# Contact Chemistry between a Nanobody and the Toprim Domain of RecR

## The target and the surface under study

The target was the Toprim domain of the recombination protein RecR from *Leuconostoc citreum*. RecR takes part in the recombinational repair of bacterial DNA. Residues are numbered sequentially along each chain as shown, so the binder's numbers do not follow an antibody numbering scheme.

Target sequence: STVFVVENSRDVMAMENTRDYYGLYHVLNGVISPSAGTGPEDINLPSLIRRLSDHQEINEVIVGTNANAEGEATAMYLARLLKPAGIKVTRLAHGLA

The binder was a nanobody, a single antibody domain that meets its target mainly through three loops, CDR1, CDR2 and CDR3.

Starting binder sequence: EVQLVESGGGLVQPGGSLRLSCAASGFTFSLVTMAWFRQAPGKEREFVAESNFRGIARYGASVVGRFTMSRDDSKNTVYLQMNSLRAEDTAVYYCAAKDYRNFDSGSYYWGQGTLVTVSS

Structure prediction before any mutation:
Amino acid sequence: STVFVVENSRDVMAMENTRDYYGLYHVLNGVISPSAGTGPEDINLPSLIRRLSDHQEINEVIVGTNANAEGEATAMYLARLLKPAGIKVTRLAHGLA
Amino acid sequence: EVQLVESGGGLVQPGGSLRLSCAASGFTFSLVTMAWFRQAPGKEREFVAESNFRGIARYGASVVGRFTMSRDDSKNTVYLQMNSLRAEDTAVYYCAAKDYRNFDSGSYYWGQGTLVTVSS
């Protein structure tokens, strides 16, 4: 199954309105930002990892962070973390904002 | 602060078994690839095993089939079960945590090590 990762709760509504996705969501409430000192522990990333550890039937993560430096940094971090665990990581070509 | 505390080392005869433990603190354990390395006197530190957050492990060629790594996220602990031990397994064994805040660094946080001696 699949989890769609977004930056904030408003992005869930945006994705629901496309009617292209009806699966699970995970809301990060932030992004990784080296310039701002924001790391993976400062957003809802540990909870995503616990969810993926507890639910090994989830085999795909779609990253819907914004198409800017921080959104791309977050997507790259997730890809580097999740792909070795056998999870397909797909980057949305243009974020939801 | 990051702390990794190994235990379970000791003296064992060839063909014997030992189980090492590493208790971790000071970081978000679930995000971290954990690893074991070893260093024999006068030699470079050698990769032994690693395990990601889903418990998928890989091993160094010299130990595959004999050693098994596992992790218990509820206790922030990793283990190394060492079977069919040989004299060449004698080393200080280090627990390591891959730097999860900057994957490009290639750096680890290191424990202080636990000595394993395989001798008759």

The structures described here, and every gain, loss or absence of effect, were computed estimates and not laboratory measurements.

The site on the target combined two helical stretches, P40 to S53 and Y77 to L82, with the loops around G37 to G39, H55 to I58 and P84 to I87. Its character was mixed. I49, L52, L81, L82 and A85 offered a greasy surface, E41 and D42 carried negative charge, and R80 carried positive charge. In the starting model, CDR1 lay along the first helix, with binder T28 hydrogen-bonded to target E41 and binder L31 against target P40, P46 and I49. CDR2 placed binder F53 on the greasy surface, with N52 and R54 on either side of it. CDR3 supplied Y100, R101, F103 and D104, the last two meeting the second helix. Each mutant below was compared with the running best, which at the outset was the starting design.

## CDR2 over the greasy surface and the neighbouring loops

The first mutant carried the change R54N. In CDR2, the side chain of binder R54 hydrogen-bonded to the backbone of target L52 and I58 and lay against target Q56, A85 and I87. R54N was flagged as probably far looser than the running best, which stayed as it was. The model no longer settled on a credible placement for the complex, so no new contacts could be read. Asparagine is polar but much shorter than arginine and carries no charge, and it probably could not span the same set of partners.

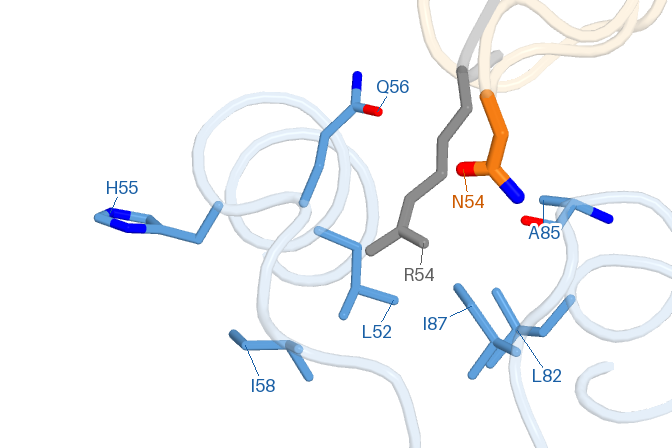
Close-up of R54N, with the old side chain in gray, the new one in orange and target residues including L52, Q56, I58, A85 and I87 in blue. Throughout, dashed lines are the polar contacts of just the one model drawn; the text counts only contacts that most of the models share.

The next mutant carried F53A. Binder F53, the neighbour of R54, rested on target I49, L81, L82 and A85. Following F53A, predicted binding to the target was greatly reduced, and the running best was kept. Here too the modelled complex lost any dependable arrangement. Alanine keeps only a stub of the aromatic side chain, which presumably left much of this greasy surface uncovered.

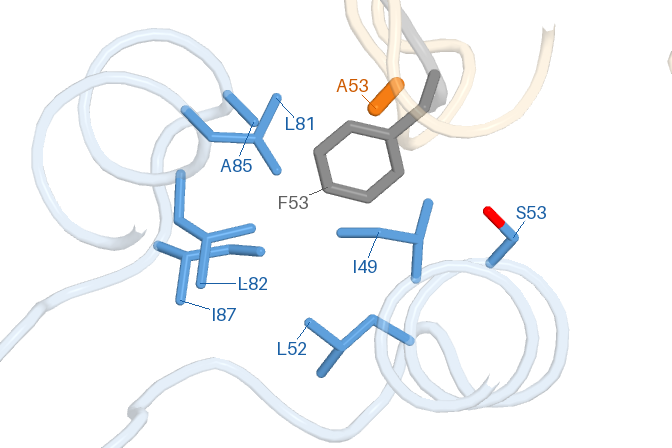
Close-up of F53A, with target residues including I49, L81, L82 and A85.

## CDR1 along the first helix

The change T28I came next. Binder T28 made hydrogen bonds to target E41 through both its backbone and its side chain, and it also touched target E41 and P46. T28I was predicted to render the binder neither more nor less potent at binding the target, and it was not carried forward. The isoleucine still lay against E41 and P46, but both hydrogen bonds were gone, as were the contacts of binder Y100 with E41. Isoleucine cannot hydrogen-bond through its side chain, and its added greasy bulk may have offset that loss.

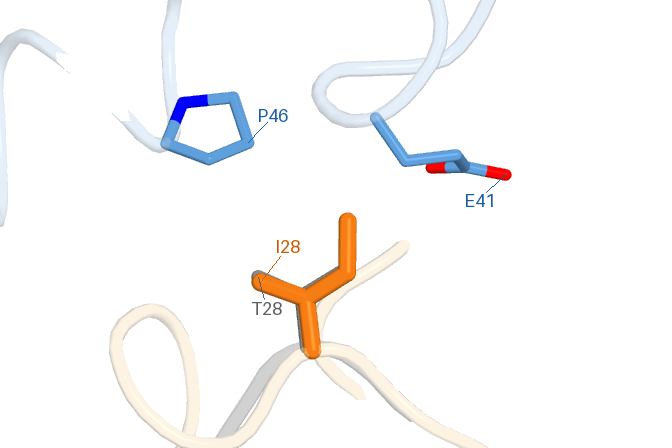
Close-up of T28I, with target residues E41 and P46.

Another CDR1 mutant carried V32A. Binder V32 made no lasting contact with the target. It would seem from the prediction that V32A left affinity for the target higher, and the change entered the running best. Alanine did not touch the target either, so any benefit had to be indirect. Binder F53 gained target S53, and binder Y100 gained L45 and P46, while binder T28 lost its contacts with E41. The smaller side chain may have let the neighbouring loops resettle, though the contacts alone do not prove it.

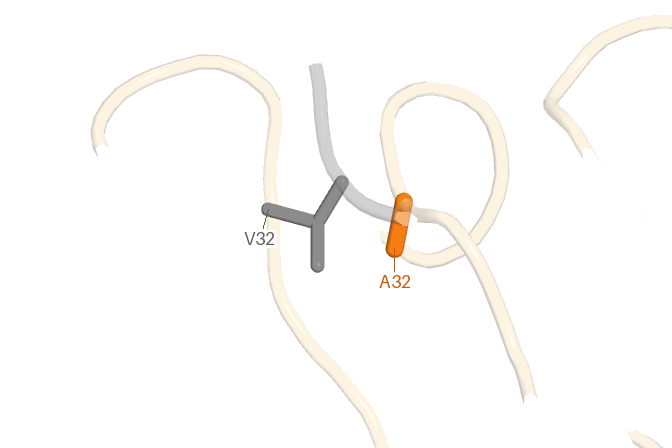
Close-up of V32A, where no target residue is close enough to be drawn.

## CDR1 and CDR3 on either side of E41

Two changes were then made together, S30I in CDR1 and Y100V in CDR3. Binder S30 had no steady partner on the target. Binder Y100 lay against target L45, P46 and I49, and its backbone hydrogen-bonded to target Y77. When S30I and Y100V were introduced into the running best, binding to the target was predicted to improve, and both were carried forward. I30 now covered target P46 and I49, while V100 touched E41 and kept the backbone hydrogen bond to Y77. Binder T28 regained its contacts with E41, whereas R101 lost its contact with E41, and R101 and F103 each lost a backbone hydrogen bond to Y77. Greasy I30 suited the greasy P46 and I49, which is a likely part of the gain, but the pair was never separated.

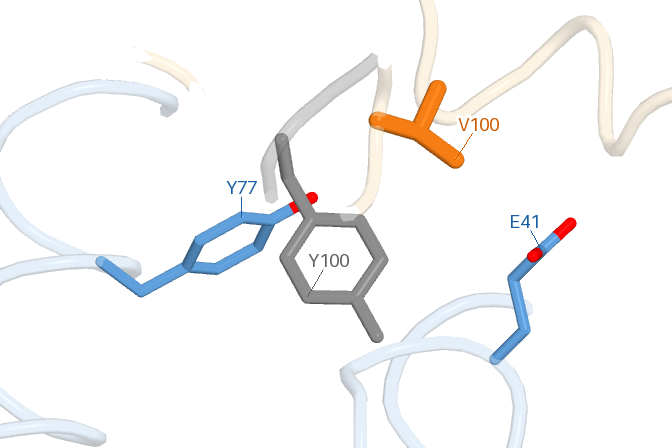
Close-up of Y100V, with the old binder laid onto the new pose and target residues E41 and Y77.

The following mutant again paired two changes, F27Y and I30F, both in CDR1. Binder F27 made only a marginal contact with target E41, and binder I30 covered target P46 and I49. The double mutant was flagged as probably looser than the running best, which was retained. Y27 now rested on E41, but F30 had left P46 and I49 and only grazed target R50. The hydrogen bonds of binder T28 to E41 disappeared as well, while R101 moved against E41. The larger aromatic ring at position 30 may have fitted poorly where isoleucine had sat, although F27Y could have contributed.

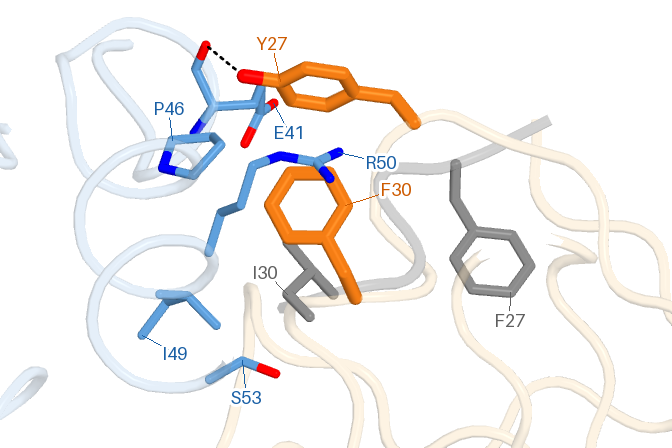
Close-up of F27Y and I30F, with target residues including E41, P46, I49 and R50.

## CDR3 at the second helix and the acidic edge

In CDR3, the change F103P was tried. Binder F103 lay across target Y77, R80 and L81. Following F103P, predicted binding to the target was enhanced, and proline was carried forward. It touched only Y77, a smaller footprint than before, while neighbouring binder D104 added a packing contact with R80 to its salt bridge. The contact count on its own does not explain the gain. Proline is smaller than phenylalanine and stiffens the chain, which may have steadied the loop.

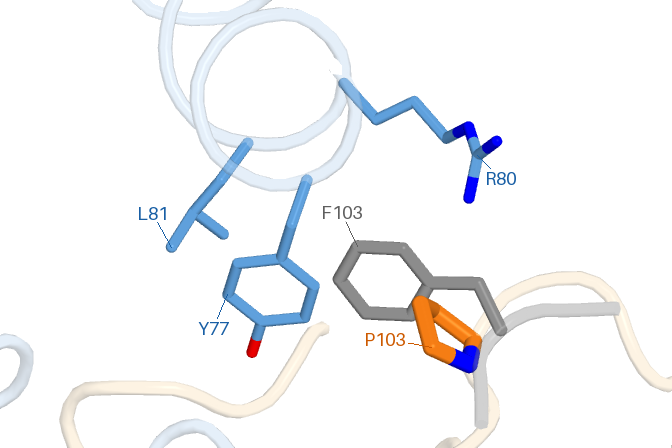
Close-up of F103P, with target residues Y77, R80 and L81.

The mutant R101Y altered the charged part of the same loop. The side chain of binder R101 hydrogen-bonded to the backbone of target G37 and formed a salt bridge with target D42. R101Y was predicted to render the binder less potent at binding the target, and arginine was kept. The tyrosine settled on target G39 and P40 instead. It carries no positive charge to pair with D42, and the new packing probably did not make up for that.

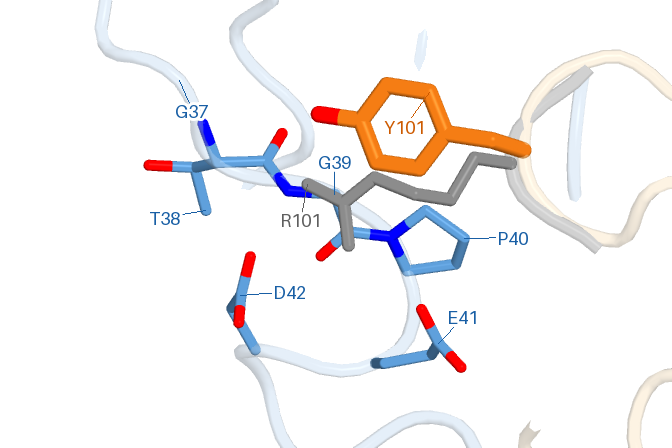
Close-up of R101Y, with target residues including G37, G39, P40 and D42.

## CDR2 and the fit at position 53

Attention returned to CDR2 with F53L. By this stage binder F53 covered target I49, L52, S53, L81, L82 and A85. It would seem from the prediction that F53L left affinity for the target much lower, and phenylalanine stayed. The leucine held on to I49, L81, L82 and A85 but lost L52 and S53, and nearby binder L31 exchanged I49 for L45. Leucine is greasy too, but it is smaller and lacks the flat aromatic ring, so it probably filled the site less well.

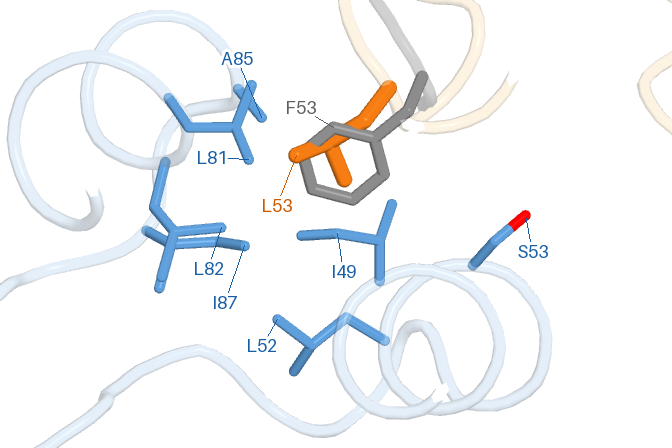
Close-up of F53L, with target residues including I49, L52, S53, L81, L82 and A85.

The adjacent position was changed in N52S. The side chain of binder N52 hydrogen-bonded to the backbone of target P84 and lay against target A85. When N52S was introduced into the running best, binding to the target was predicted to decline, and the change was dropped. The serine came only marginally near P84 and A85, and binder F53 lost its contact with L81. Serine is polar but shorter than asparagine, which probably explains the missing reach.

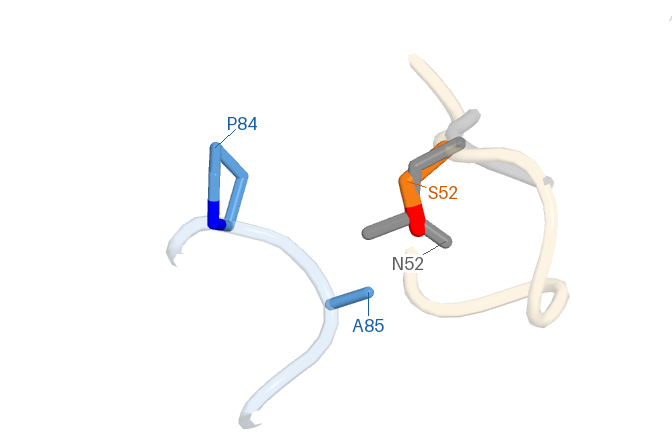
Close-up of N52S, with target residues P84 and A85.

Position 53 was tested again with F53M, replacing the same phenylalanine and its broad contact with target I49, L52, S53, L81, L82 and A85. F53M was flagged as probably much looser than the running best, which did not change. The methionine side chain kept only I49, although the backbone at this position gained a hydrogen bond to S53. A flexible, unbranched side chain probably replaced the broad face of an aromatic ring poorly.

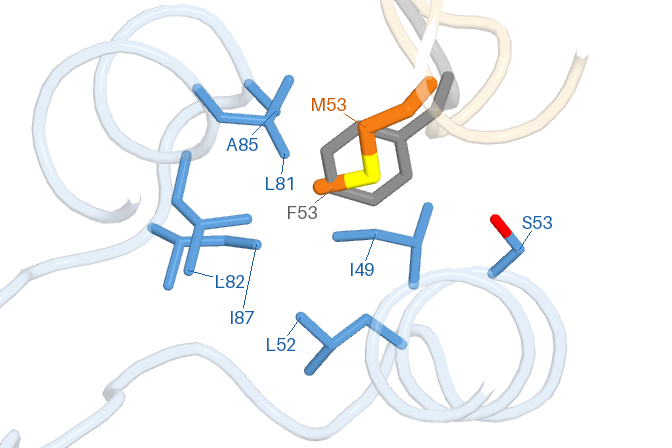
Close-up of F53M, with target residues including I49, L52, S53, L81, L82 and A85.

F53Y kept the aromatic ring of binder F53 and added a hydroxyl group, at a position surrounded by the same six target residues. Following F53Y, predicted binding to the target was reduced, and phenylalanine was retained. The tyrosine touched I49, S53, L81 and A85 but not L52 or L82. It also gained two hydrogen bonds, one from its backbone to S53 and one from its side chain to the backbone of L81. The extra polar group probably sat uneasily in mostly greasy surroundings, and the new bonds did not appear to repay its cost.

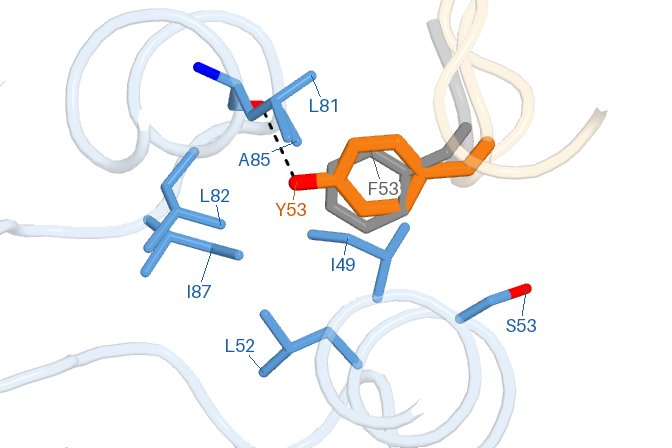
Close-up of F53Y, with target residues including I49, L52, S53, L81, L82 and A85.

F53I put a branched, greasy side chain in place of binder F53 and its six target neighbours. F53I was predicted to render the binder less potent at binding the target, so it was not adopted. The isoleucine reached only I49 and L81. Binder L31 gained L45, and binder R101 lost its hydrogen bond to the backbone of G37. The smaller side chain probably left part of the surface bare. The contacts do not show why the predicted loss was milder than with leucine, which kept more of them.

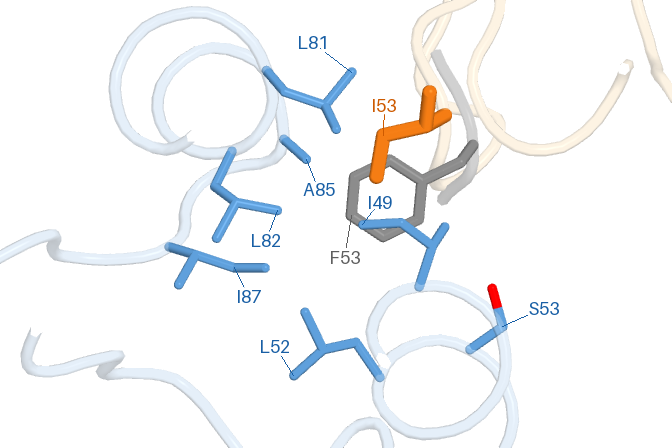
Close-up of F53I, with target residues including I49, L52, S53, L81, L82 and A85.

## CDR1 beside E41

The change F27G removed the side chain of binder F27, which had only grazed target E41. It would seem from the prediction that F27G left affinity for the target much lower, and the running best stood. The glycine had no steady contact with the target, binder T28 lost its hydrogen bonds and packing at E41, and binder R101 gained a contact there. As F27 itself touched so little, its bulk probably mattered mainly by supporting the shape of CDR1.

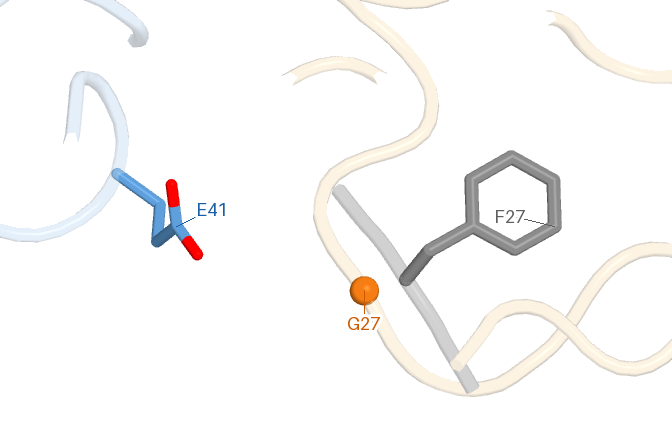
Close-up of F27G, with target residue E41.

## CDR2 at positions 53 and 56

F53M was then combined with I56L. Binder F53 had its usual six partners, and binder I56 lay against target A85. When F53M and I56L were introduced into the running best, binding to the target was predicted to decline sharply, and neither was kept. The methionine touched I49, L52 and A85, while L56 hardly met A85. Binder L31 gained L45, and R101 lost its bond to the backbone of G37. Since F53M alone had been predicted to do similar harm, the loss of the aromatic ring probably accounts for much of the result. The share due to I56L remains unknown.

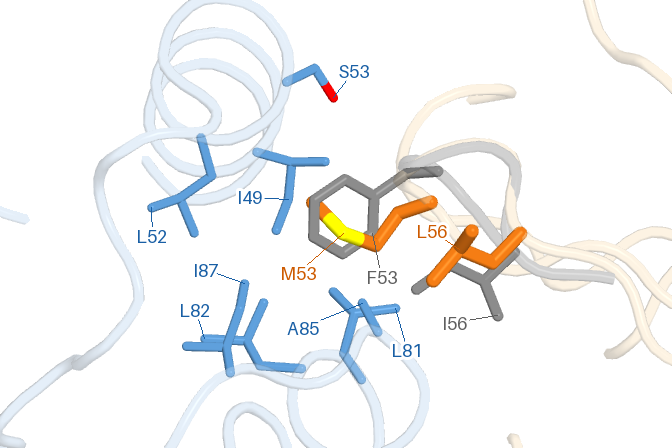
Close-up of F53M and I56L, with target residues including I49, L52, S53, L81, L82 and A85.

## CDR1 and CDR3 across the two helices

The next mutant combined I30G in CDR1 with P103F in CDR3. Binder I30 covered target P46 and I49, and binder P103 touched target Y77. The pair was flagged as probably far looser than the running best, which was left unaltered. F103 recovered its contacts with Y77, R80 and L81, but G30 scarcely met the target, near S53. Binder T28 lost its contacts with E41, while L31 gained R50 and R101 gained E41. Glycine has no side chain with which to cover P46 and I49, a probable source of harm, though the effects of the two changes cannot be divided.

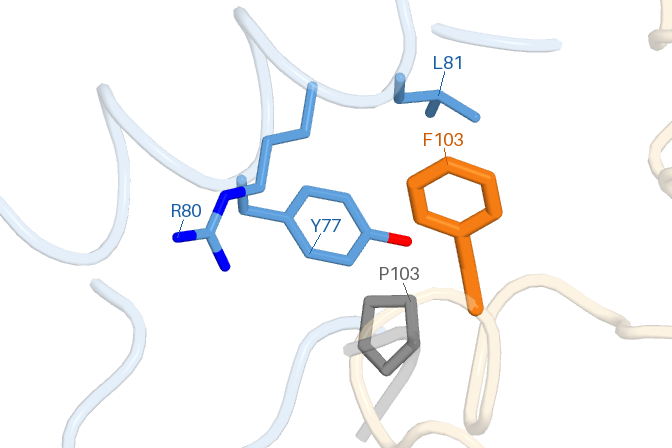
Close-up of P103F, with target residues Y77, R80 and L81.

## CDR2 and CDR1 around I49

F53S placed a small polar side chain where binder F53 had covered target I49, L52, S53, L81, L82 and A85. Following F53S, predicted binding to the target was greatly reduced, and phenylalanine was kept. The model gave no trustworthy placement, leaving no contacts to compare. Serine is both too small and too polar to stand in for an aromatic ring on this greasy surface, which is the likely reason.

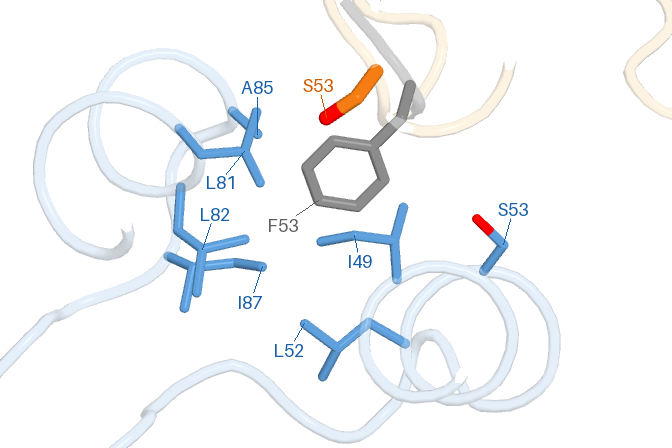
Close-up of F53S, with target residues including I49, L52, S53, L81, L82 and A85.

The last mutant joined I30D in CDR1 to F53Y in CDR2. Binder I30 covered target P46 and I49, and binder F53 held its six partners. Together, I30D and F53Y were predicted to render the binder far less potent at binding the target, and neither was carried forward. The modelled complex had no reliable arrangement. F53Y alone had been predicted to cost less, so the charged aspartate, poorly matched to greasy P46 and I49, probably added to the damage.

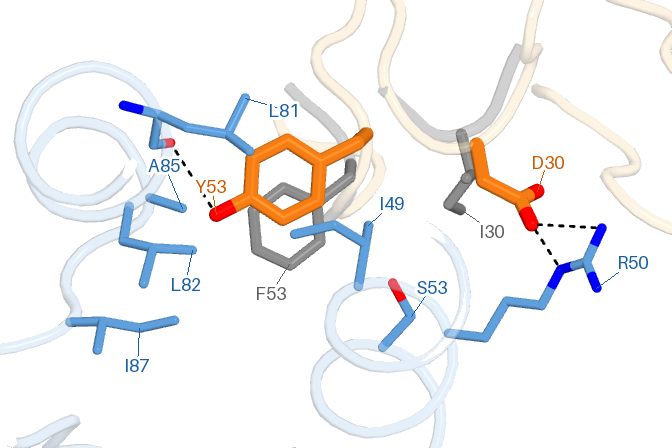
Close-up of I30D and F53Y, with target residues including I49, S53, L81, L82 and A85.

## The final complex

The overall best design was therefore the running best that followed F103P. It differed from the starting design by S30I, V32A, Y100V and F103P, and was predicted to bind far better, through an interface modelled with moderate confidence.

Final binder sequence: EVQLVESGGGLVQPGGSLRLSCAASGFTFILATMAWFRQAPGKEREFVAESNFRGIARYGASVVGRFTMSRDDSKNTVYLQMNSLRAEDTAVYYCAAKDVRNPDSGSYYWGQGTLVTVSS

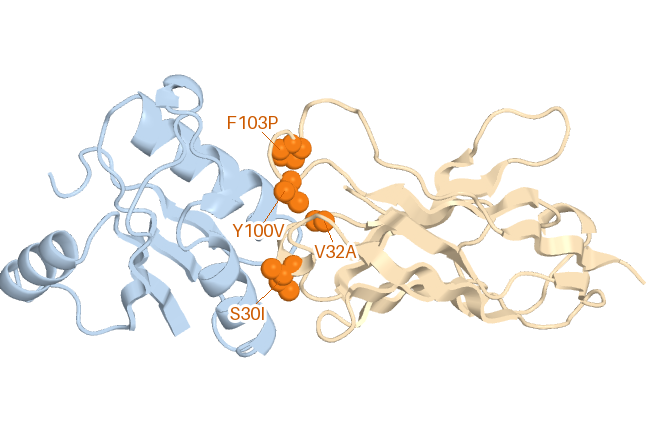
The whole final complex, with the target in pale blue, the binder in pale orange and the side chains that differ from the start as orange spheres.

## What this surface asks of a binder

The predictions favored a phenylalanine at binder position 53, set on target I49, L52, L81, L82 and A85. Every replacement tried alone there was predicted to weaken binding. Alanine, serine, leucine and methionine cost the most, and tyrosine and isoleucine cost less. The position appeared to want a side chain that was large, aromatic and free of added polar groups.

On either side of it, the predictions favored side chains with polar reach. Arginine at 54 was preferred to asparagine for the backbone of the 52 to 58 stretch, and asparagine at 52 to serine for the backbone of P84. In CDR3, arginine at 101 was preferred to tyrosine, in keeping with the negative charge of D42. Binder D104 faced R80 with the opposite charge, but was never varied.

In CDR1, isoleucine at 30 matched greasy P46 and I49. Phenylalanine, glycine and aspartate there all accompanied predicted losses, but always alongside a second change, and the gain from isoleucine itself arrived with Y100V. The case for valine at 100 is equally tied to that pairing. Phenylalanine at 27 seemed worth keeping despite its slight contact, since glycine alone was predicted to be very harmful.

Direct contact was not the whole story. Alanine at 32 and proline at 103 were each favored on their own, though the first touched nothing on the target and the second touched less than the residue it replaced. Conversely, the hydrogen bonds of binder T28 to E41 could be lost in the starting design with no predicted penalty. The changes best avoided, on these predictions, were small or polar replacements at 53, shortened side chains at 52 and 54, and loss of the positive charge at 101.